The site on TOM20, a receptor subunit of the mitochondrial protein import machinery, here from a flowering plant, poses a problem of mixed chemistry. Nonpolar side chains sit beside amides and a charged carboxylate, where helices give way to loops. How can a nanobody cover the greasy parts while still offering partners to the polar ones?

Target sequence: MDGMPTNDIDRQFFFEAALMTAEATYAKNPLDADNLTRWGGALLELSQFQQGPNCIKMVEDSISKLEEALEVNPRKHDTLWCLGNAYTSHAFLTPDHEVAKTYFRKASQYFQRAVEETARWPSDQLLA

Starting nanobody: EVQLVESGGGLVQAGGSLRLSCVASGIIDGGGLMAWYRQPPGNERDWVATIRNGKTKYADSVKGRFTVSRDNAKNTLYLQMNSLEPEDTATYYCWDGYGQIWGQGTLVTVSS

Computed backbone of the complex, before any changes:
């Protein structure tokens, strides 16, 4: 009946807990780019459990947190990747063809920036 | 590459004032994000104030008493601390978002 929702329930619990942790961390330090990125990522994951206007609202909230993370650290490659994913989701949720194209273009630009930041400054795993 | 050096800490009586300085060396973004944090003895480092493009934000515990400002010509971030209380006793750290780096800290002790 509810299609083994243990995996969906476990995923939903995990990301709901992540939201609560991110909110508490933000209250203590609003300039933690890792926290803002985890917050935006959790919102994007939880949007998949929403329907209709609630889904797009949660994707928009995700984008807002991820863009705030880039204000703190403009070169953060995992934030740029997550923004690419968030704008892709926004585009698929947008029925107006011309508006959706702008979201796909933004997603492509963020993905390209993420690749450029990884290539410009190889990570510790590349240097190790 | 940015290095930050805080100064201006010291002993001050409750109700007094103190001005902290954070001098940045190396390349900084003059409108970029900078902040002050403080670590009270035996406690975690707490956010105090943020400045970006002239816009400031403050922790509730310091609103109305502390003012953050920046002098781009001197590459210096300031924290003006007024109406100091013993609870403001801490090591104060400067943070720069462009370099993602901390200073070494300057100790402020507020006596009752």
């Amino acid at each position: 009946m509810d299609g083994m929702p243990t995996n969906d329930i476990d995923r939903q619990f995990f990301f709901e807990a992540a939201l609560m942790t991110a909110e508490a961390t933000y209250a203590k330090n609003p300039l933690d780019a890792d926290n803002l990125t985890r917050w935006g990522g959790a919102l994007l994951e939880l949007s998949q459990f929403q329907q209709g206007p609630n889904c797009i609202k949660m994707v928009e909230d995700s984008i807002s947190k991820l863009e705030e993370a880039l204000e703190v650290n403009p070169r953060k490659h995992d934030t740029l990747w997550c923004l690419g994913n968030a704008y892709t989701s926004h585009a698929f949720l947008t029925p107006d063809h011309e508006v959706a194209k702008t979201y796909f273009r933004k997603a492509s630009q963020y993905f390209q920036r993420a690749v450029e930041e990884t290539a410009r400054w190889p990570s510790d795993q590349l240097l190790a | 590459e940015v290095q930050l050096v805080e100064s201006g800490g010291g002993l001050v009586q409750a109700g007094g004032s103190l001005r902290l300085s954070c001098v940045a060396s190396g390349i900084i973004d003059g409108g970029g994000l900078m902040a002050w944090y403080r670590q009270p003895p035996g406690n975690e480092r707490d956010w105090v104030a943020t400045i970006r493009n002239g816009k400031t934000k403050y922790a509730d515990s310091v609103k109305g008493r502390f003012t953050v400002s920046r002098d781009n010509a001197k590459n210096t971030l300031y924290l003006q601390m007024n109406s100091l209380e013993p609870e403001d006793t801490a090591t104060y750290y400067c943070w720069d978002g462009y370099g993602q780096i901390w200073g070494q800290g300057t100790l402020v002790t507020v006596s009752s």

Residues are numbered sequentially along each chain, with no antibody numbering scheme. All the structures and outcomes here are computed, and none is measured.

In the starting model, the binder's L33 and W95 rest against the target's L31 and V72. Binder W47 covers target P30 and L31, and binder T50 also meets L31. On the polar side, binder Y37 hydrogen bonds to target N29, binder R52 forms a salt bridge with target E71, and binder Q100 hydrogen bonds to the backbone of target V72 while lying against N73. Every swap is made in the binder, and each mutant is compared with the running best, initially the starting design.

## Mutant 1: G97V

What happens when a glycine in CDR3 becomes a branched valine?

Result: Predicted affinity decreases. G97 only grazes target V72, and with valine the model finds no reliable binding pose. Valine adds bulk and restricts the backbone, and this version of the loop may not accommodate that. The starting design stays.

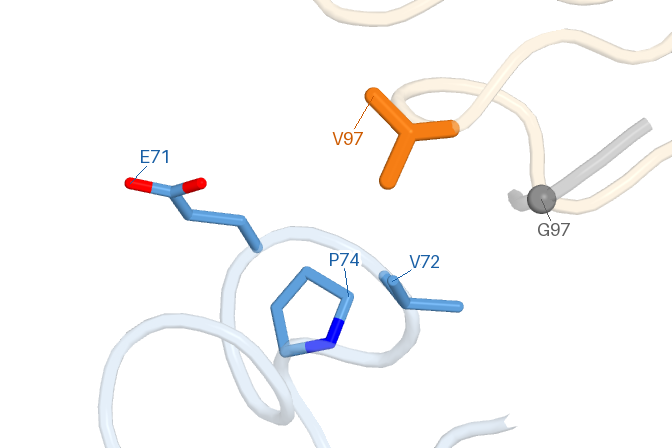
G97V near target E71, V72 and P74, with the old side chain gray, the new one orange and target residues blue, as in all the close-ups. Only one of the repeated predictions is pictured each time, with dashes for its possible hydrogen bonds; some don't hold up in repeat predictions, and the text doesn't count them.

## Mutant 2: R52E

What does reversing a charge in CDR2 do?

Result: There is a large decrease in predicted affinity. R52 lies against target E71 and forms a salt bridge with it, whereas the glutamate mutant cannot be placed with confidence. The likely reason is that attraction becomes repulsion between carboxylates. Arginine is retained.

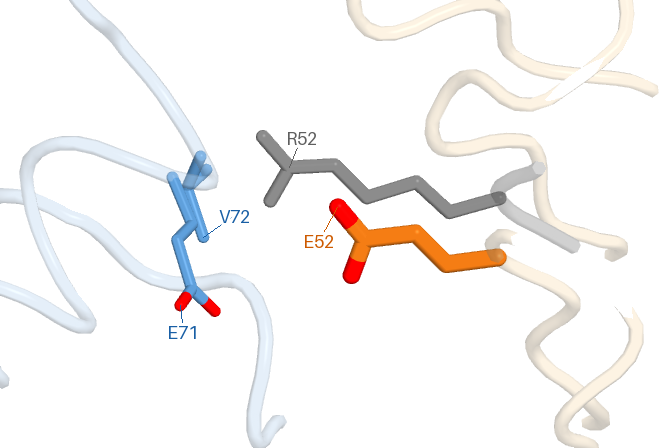
R52E with target E71 and V72.

## Mutant 3: W95Y

Can one aromatic residue stand in for another in CDR3?

Result: Predicted affinity decreases sharply. W95 spans target L31 and V72, and tyrosine leaves no dependable pose. Its smaller ring and polar hydroxyl probably make a poorer cover for these nonpolar side chains. Tryptophan stays.

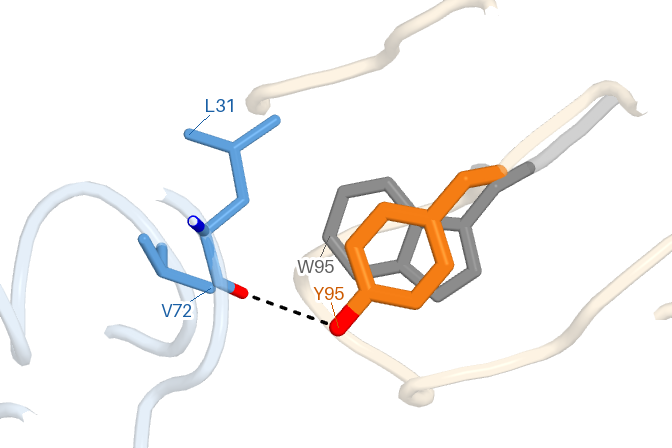
W95Y with target L31 and V72.

## Mutant 4: G97K

How does a long, positively charged side chain fare at position 97?

Result: It brings a steep decrease in predicted affinity. Glycine's light touch on target V72 gives way to an uncertain pose. Lysine may be hard to fit beside a nonpolar residue without shielding its charge from water. The swap is dropped.

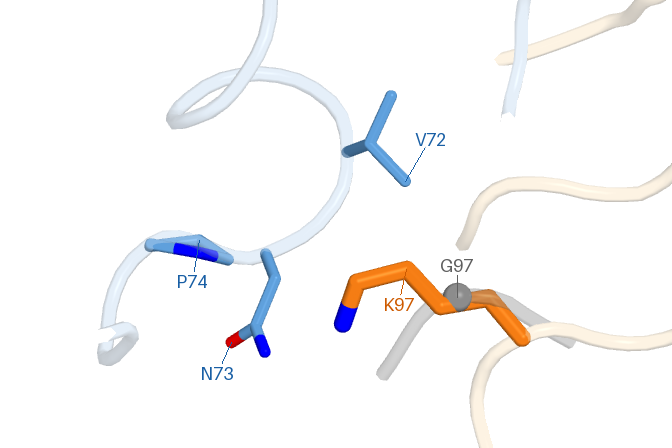
G97K with target V72, N73 and P74.

## Mutant 5: Q100Y

What if a flexible amide in CDR3 becomes an aromatic ring?

Result: Predicted affinity decreases greatly. Q100 hydrogen bonds to the backbone of target V72 and rests on N73, while the tyrosine mutant has no convincing pose. Tyrosine can hydrogen bond too, but its rigid ring probably puts the hydroxyl in the wrong place. The starting design remains the running best.

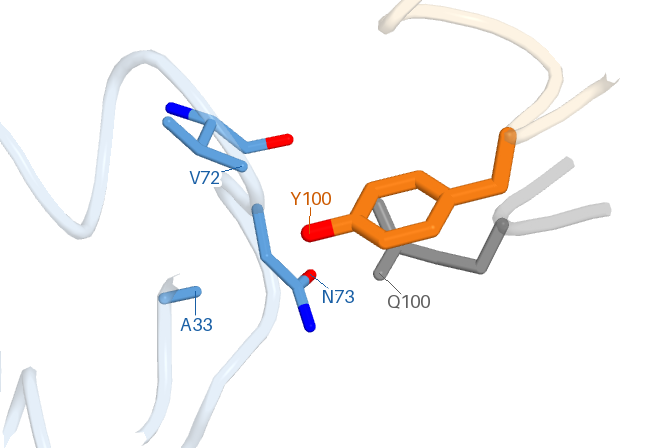
Q100Y with target A33, V72 and N73.

## Mutant 6: K55G

What follows from removing a lysine side chain in CDR2?

Result: Predicted affinity increases. Neither lysine nor glycine makes a lasting contact with the target, and nearby binder R52 loses its packing against target E71, so the contacts do not explain the gain. Glycine may let the CDR2 turn adopt a more comfortable shape. K55G is carried forward in the new running best.

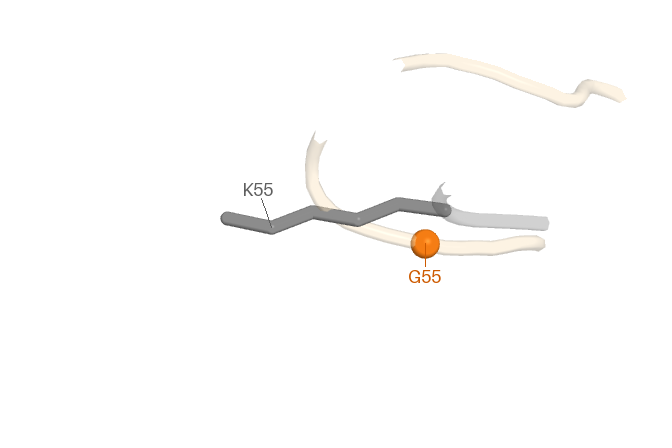
K55G, with no target residue near enough to be drawn.

## Mutant 7: T50Y

How does the design respond when a small CDR2 threonine becomes tyrosine?

Result: Predicted affinity is essentially unchanged. Both side chains rest on target L31. There seems to be room for the ring, but it finds no additional partner. The running best keeps threonine.

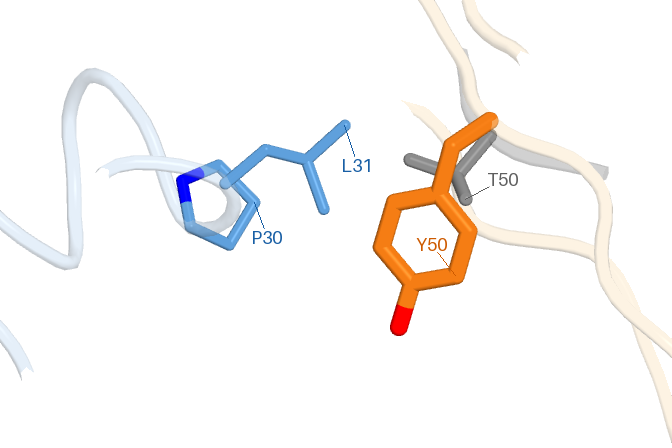
T50Y with target P30 and L31.

## Mutant 8: Y98P

What does proline do in place of a CDR3 tyrosine?

Result: The swap increases predicted affinity. Y98 has no stable contact, and P98 just brushes target P74. More changes elsewhere: binder L33 gains packing against target E71, and binder Y37 and W47 against target L31. Proline restricts the backbone, so it may hold CDR3 in a shape that seats the whole binder better. The running best now carries K55G and Y98P.

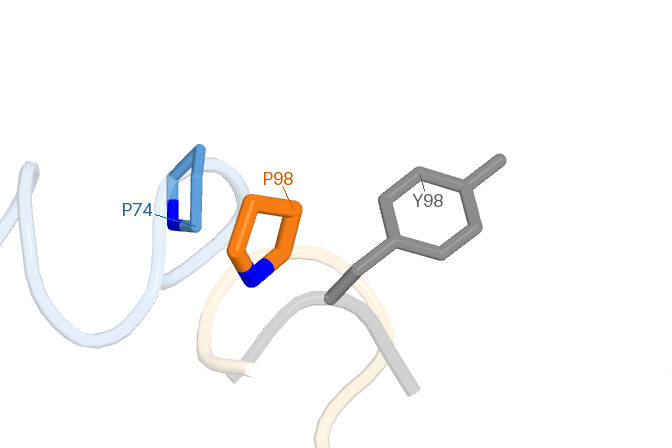
Y98P with target P74.

## Mutant 9: T50P

And what does proline do at position 50?

Result: Here predicted affinity decreases by a wide margin. T50 only skims target L31 in the running best, and proline presses on it more fully. Binder W47 gains a hydrogen bond to the backbone of target K28, and binder K57 meets target P30. However, binder Y37 loses both its hydrogen bond and its packing with target N29, and W47 leaves L31.

Proline lacks a backbone NH and may distort the strand supporting this face. The new contacts apparently cannot make up for the disruption, and threonine stays.

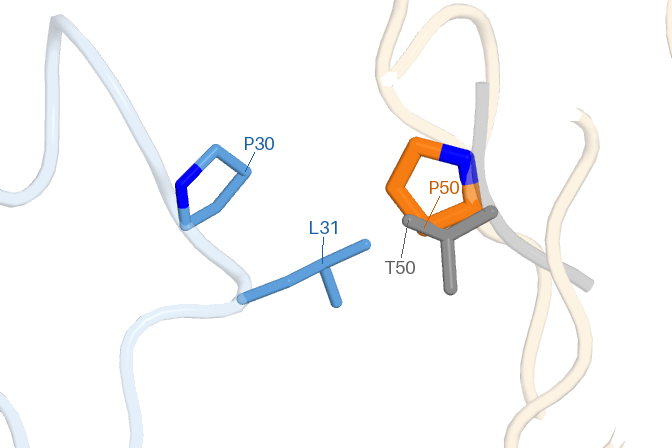
T50P with target P30 and L31.

## Mutant 10: L33F

What happens when a CDR1 leucine becomes the larger phenylalanine?

Result: A large decrease in predicted affinity follows. L33 nestles against target L31, E71 and V72, but the model cannot settle on a pose with phenylalanine. A flat, rigid ring may fit poorly among those neighbours even though it is nonpolar. Leucine is kept.

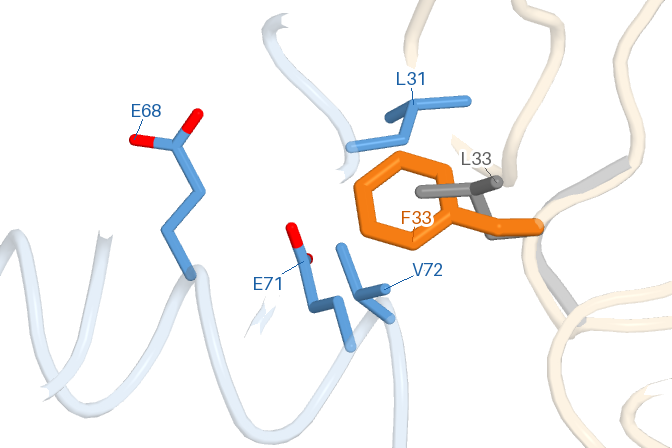
L33F laid onto the earlier design's pose, with target L31, E68, E71 and V72.

## Mutant 11: M34Q

What about making the next CDR1 residue polar?

Result: Predicted affinity holds about level. Neither methionine nor the similarly sized glutamine engages the target consistently, which fits the lack of an effect. The swap is not carried forward.

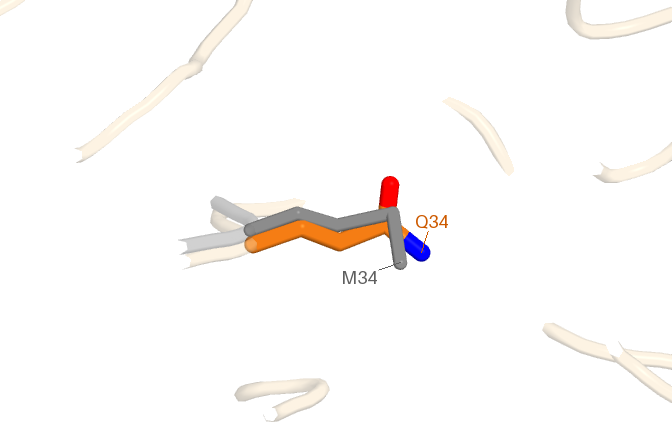
M34Q, with no target residue within drawing range.

## Mutant 12: L33M

How does an unbranched, flexible nonpolar residue compare with leucine?

Result: Predicted affinity decreases. Methionine meets the same target residues, L31, E71 and V72, so the contacts alone do not account for the difference. Leucine's branched shape may fit more snugly and give up less freedom on binding. L33 remains.

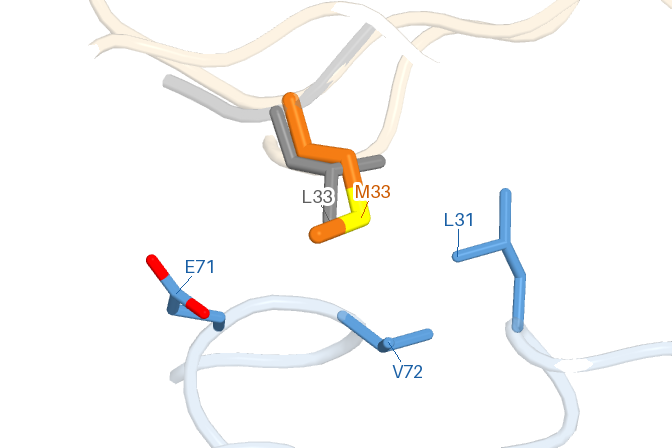
L33M with target L31, E71 and V72.

## Mutant 13: L33R

What does a positive charge do at the same position?

Result: It decreases predicted affinity substantially. Leucine's contacts with target L31, E71 and V72 give way to a complex with no trustworthy pose. Arginine could in principle pair with E71, but it also brings a long, charged group up to L31 and V72. Together, the swaps here suggest a need for both nonpolar character and a compact shape, and leucine stays.

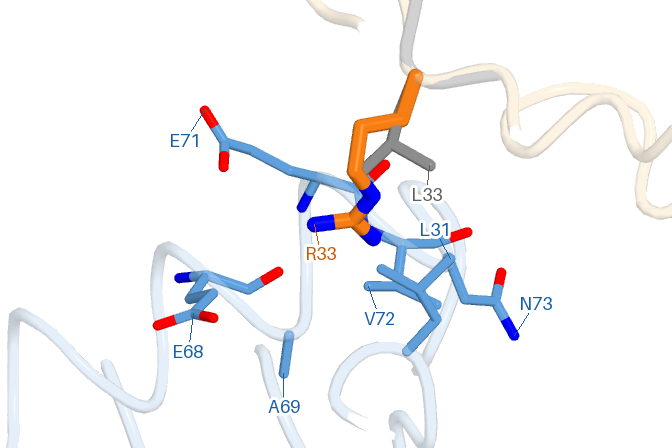
L33R laid onto the earlier design's pose, with target L31, E68, A69, E71, V72 and N73.

## Mutant 14: P98V

Is valine, of similar size, interchangeable with proline in CDR3?

Result: With valine, predicted affinity decreases. The faint contact with target P74 disappears, as does the packing that arrives with proline: binder L33 on target E71, and binder Y37 and W47 on target L31. This supports the inference that proline acts through the shape of the loop. P98 is retained.

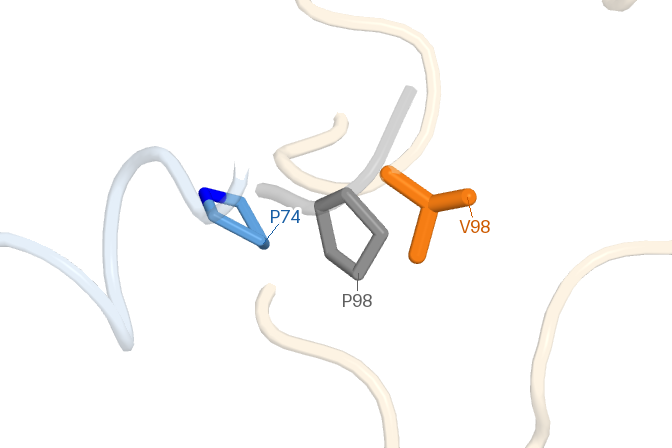
P98V with target P74.

## Mutant 15: G97E

How does a negative charge fare at position 97?

Result: Predicted affinity decreases steeply. G97 now lightly touches target V72 and P74, and glutamate leaves the pose unresolved. Its carboxylate would sit near nonpolar side chains and not far from target E71, probably an unfavorable setting. The running best is unchanged.

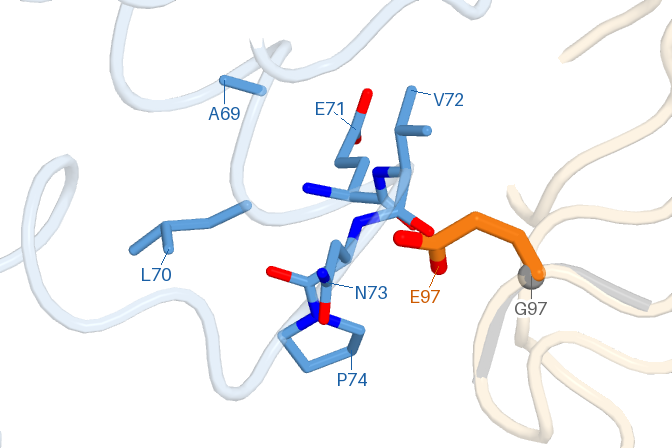
G97E laid onto the earlier design's pose, with target A69, L70, E71, V72, N73 and P74.

## Mutant 16: T50Q

What if position 50 stays polar but grows longer?

Result: The outcome is a decrease in predicted affinity. Glutamine lies against target L31, which threonine only skims, yet the fuller contact brings no benefit. Size alone is an unlikely cause, since tyrosine is tolerated in an earlier background. A flexible amide may simply be a poor partner for leucine. T50 stays.

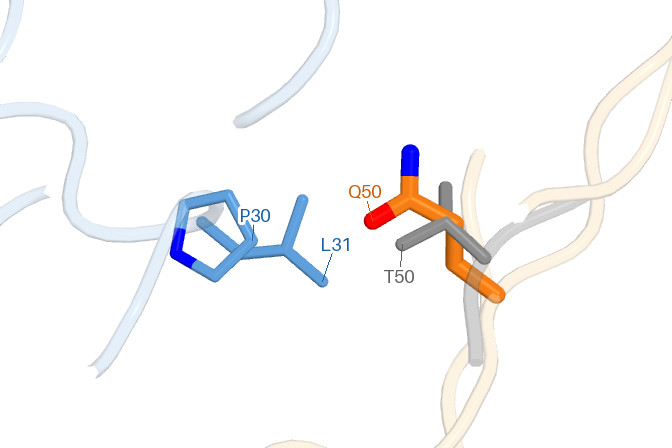
T50Q with target P30 and L31.

## Mutant 17: W95V

What happens when position 95 stays nonpolar but shrinks?

Result: Predicted affinity decreases heavily. Tryptophan covers target L31 and V72, while valine scarcely reaches L31, and the binder shifts on the target. Binder W47 loses L31, and binder Q100 loses both its hydrogen bond to the V72 backbone and its contact with N73. As with tyrosine, the inference is that tryptophan's broad ring system helps seat the interface. It is kept.

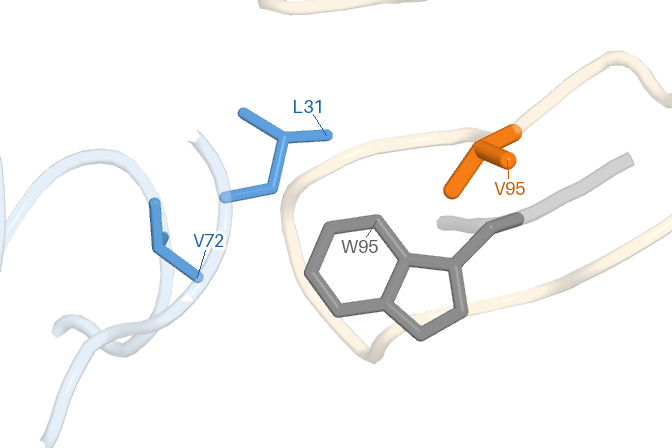
W95V with target L31 and V72.

## Mutant 18: G97V

What does valine at position 97 do in a binder carrying K55G and Y98P?

Result: Predicted affinity increases. Where glycine only grazes target V72 and P74, valine packs against V72, and binder P98 settles onto P74. Binder L33, Y37 and W47 lose their packing on target L31, so contact appears to move toward the V72 side of the site.

The same swap decreases predicted affinity in the starting design. Neighbouring P98 may now orient valine toward its partner, although K55G is also present and the comparison does not separate their roles. G97V joins the running best.

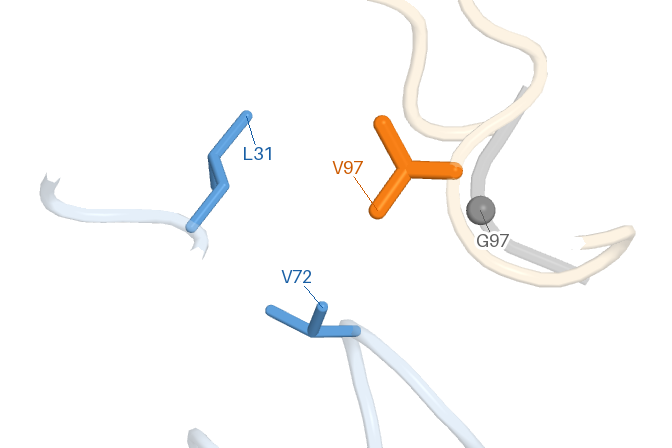
G97V with target L31 and V72.

## What this target wants from a binder

The best design overall carries K55G, G97V and Y98P. Its predicted affinity is far higher than that of the start, and its modelled interface is of moderate confidence.

Final nanobody: EVQLVESGGGLVQAGGSLRLSCVASGIIDGGGLMAWYRQPPGNERDWVATIRNGGTKYADSVKGRFTVSRDNAKNTLYLQMNSLEPEDTATYYCWDVPGQIWGQGTLVTVSS

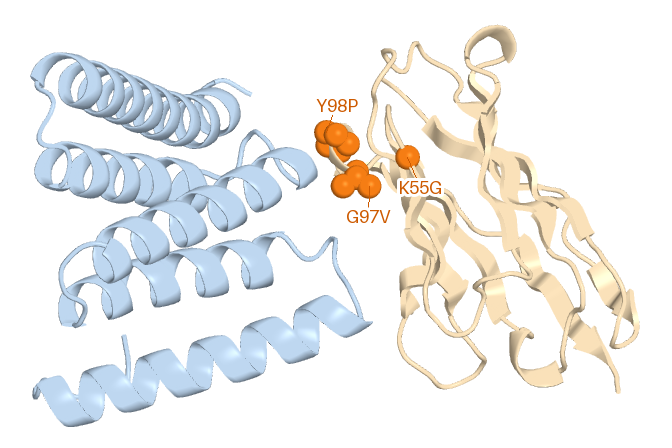
The whole final complex, with the target pale blue, the binder pale orange and the side chains that differ from the start as orange spheres.

The predictions favor well-fitted nonpolar cover with precisely placed polar partners. In the binder, they favor a broad tryptophan at 95 over target L31, and a compact leucine at 33, which ends up against target E71. They favor arginine at 52 for the salt bridge to E71, and glutamine at 100 for the V72 backbone and N73. Binder Y37 on target N29 and binder W47 on target P30 complete the face, though neither is tested by a swap.

In CDR3, the preferred pair is proline at 98 against target P74 and valine at 97 against target V72, with valine helping only once K55G and Y98P are present. Away from the contacts, glycine is favored over lysine at 55, and glutamine makes little difference at 34. Position 50, beside target L31, accepts threonine or tyrosine.

The predictions argue against an acid at 52, charge at 97, a smaller residue at 95, tyrosine at 100, proline or glutamine at 50, and larger or more flexible residues at 33. They also favor judging each swap in its current background, since the same side chain can lower predicted affinity in one loop and raise it in another.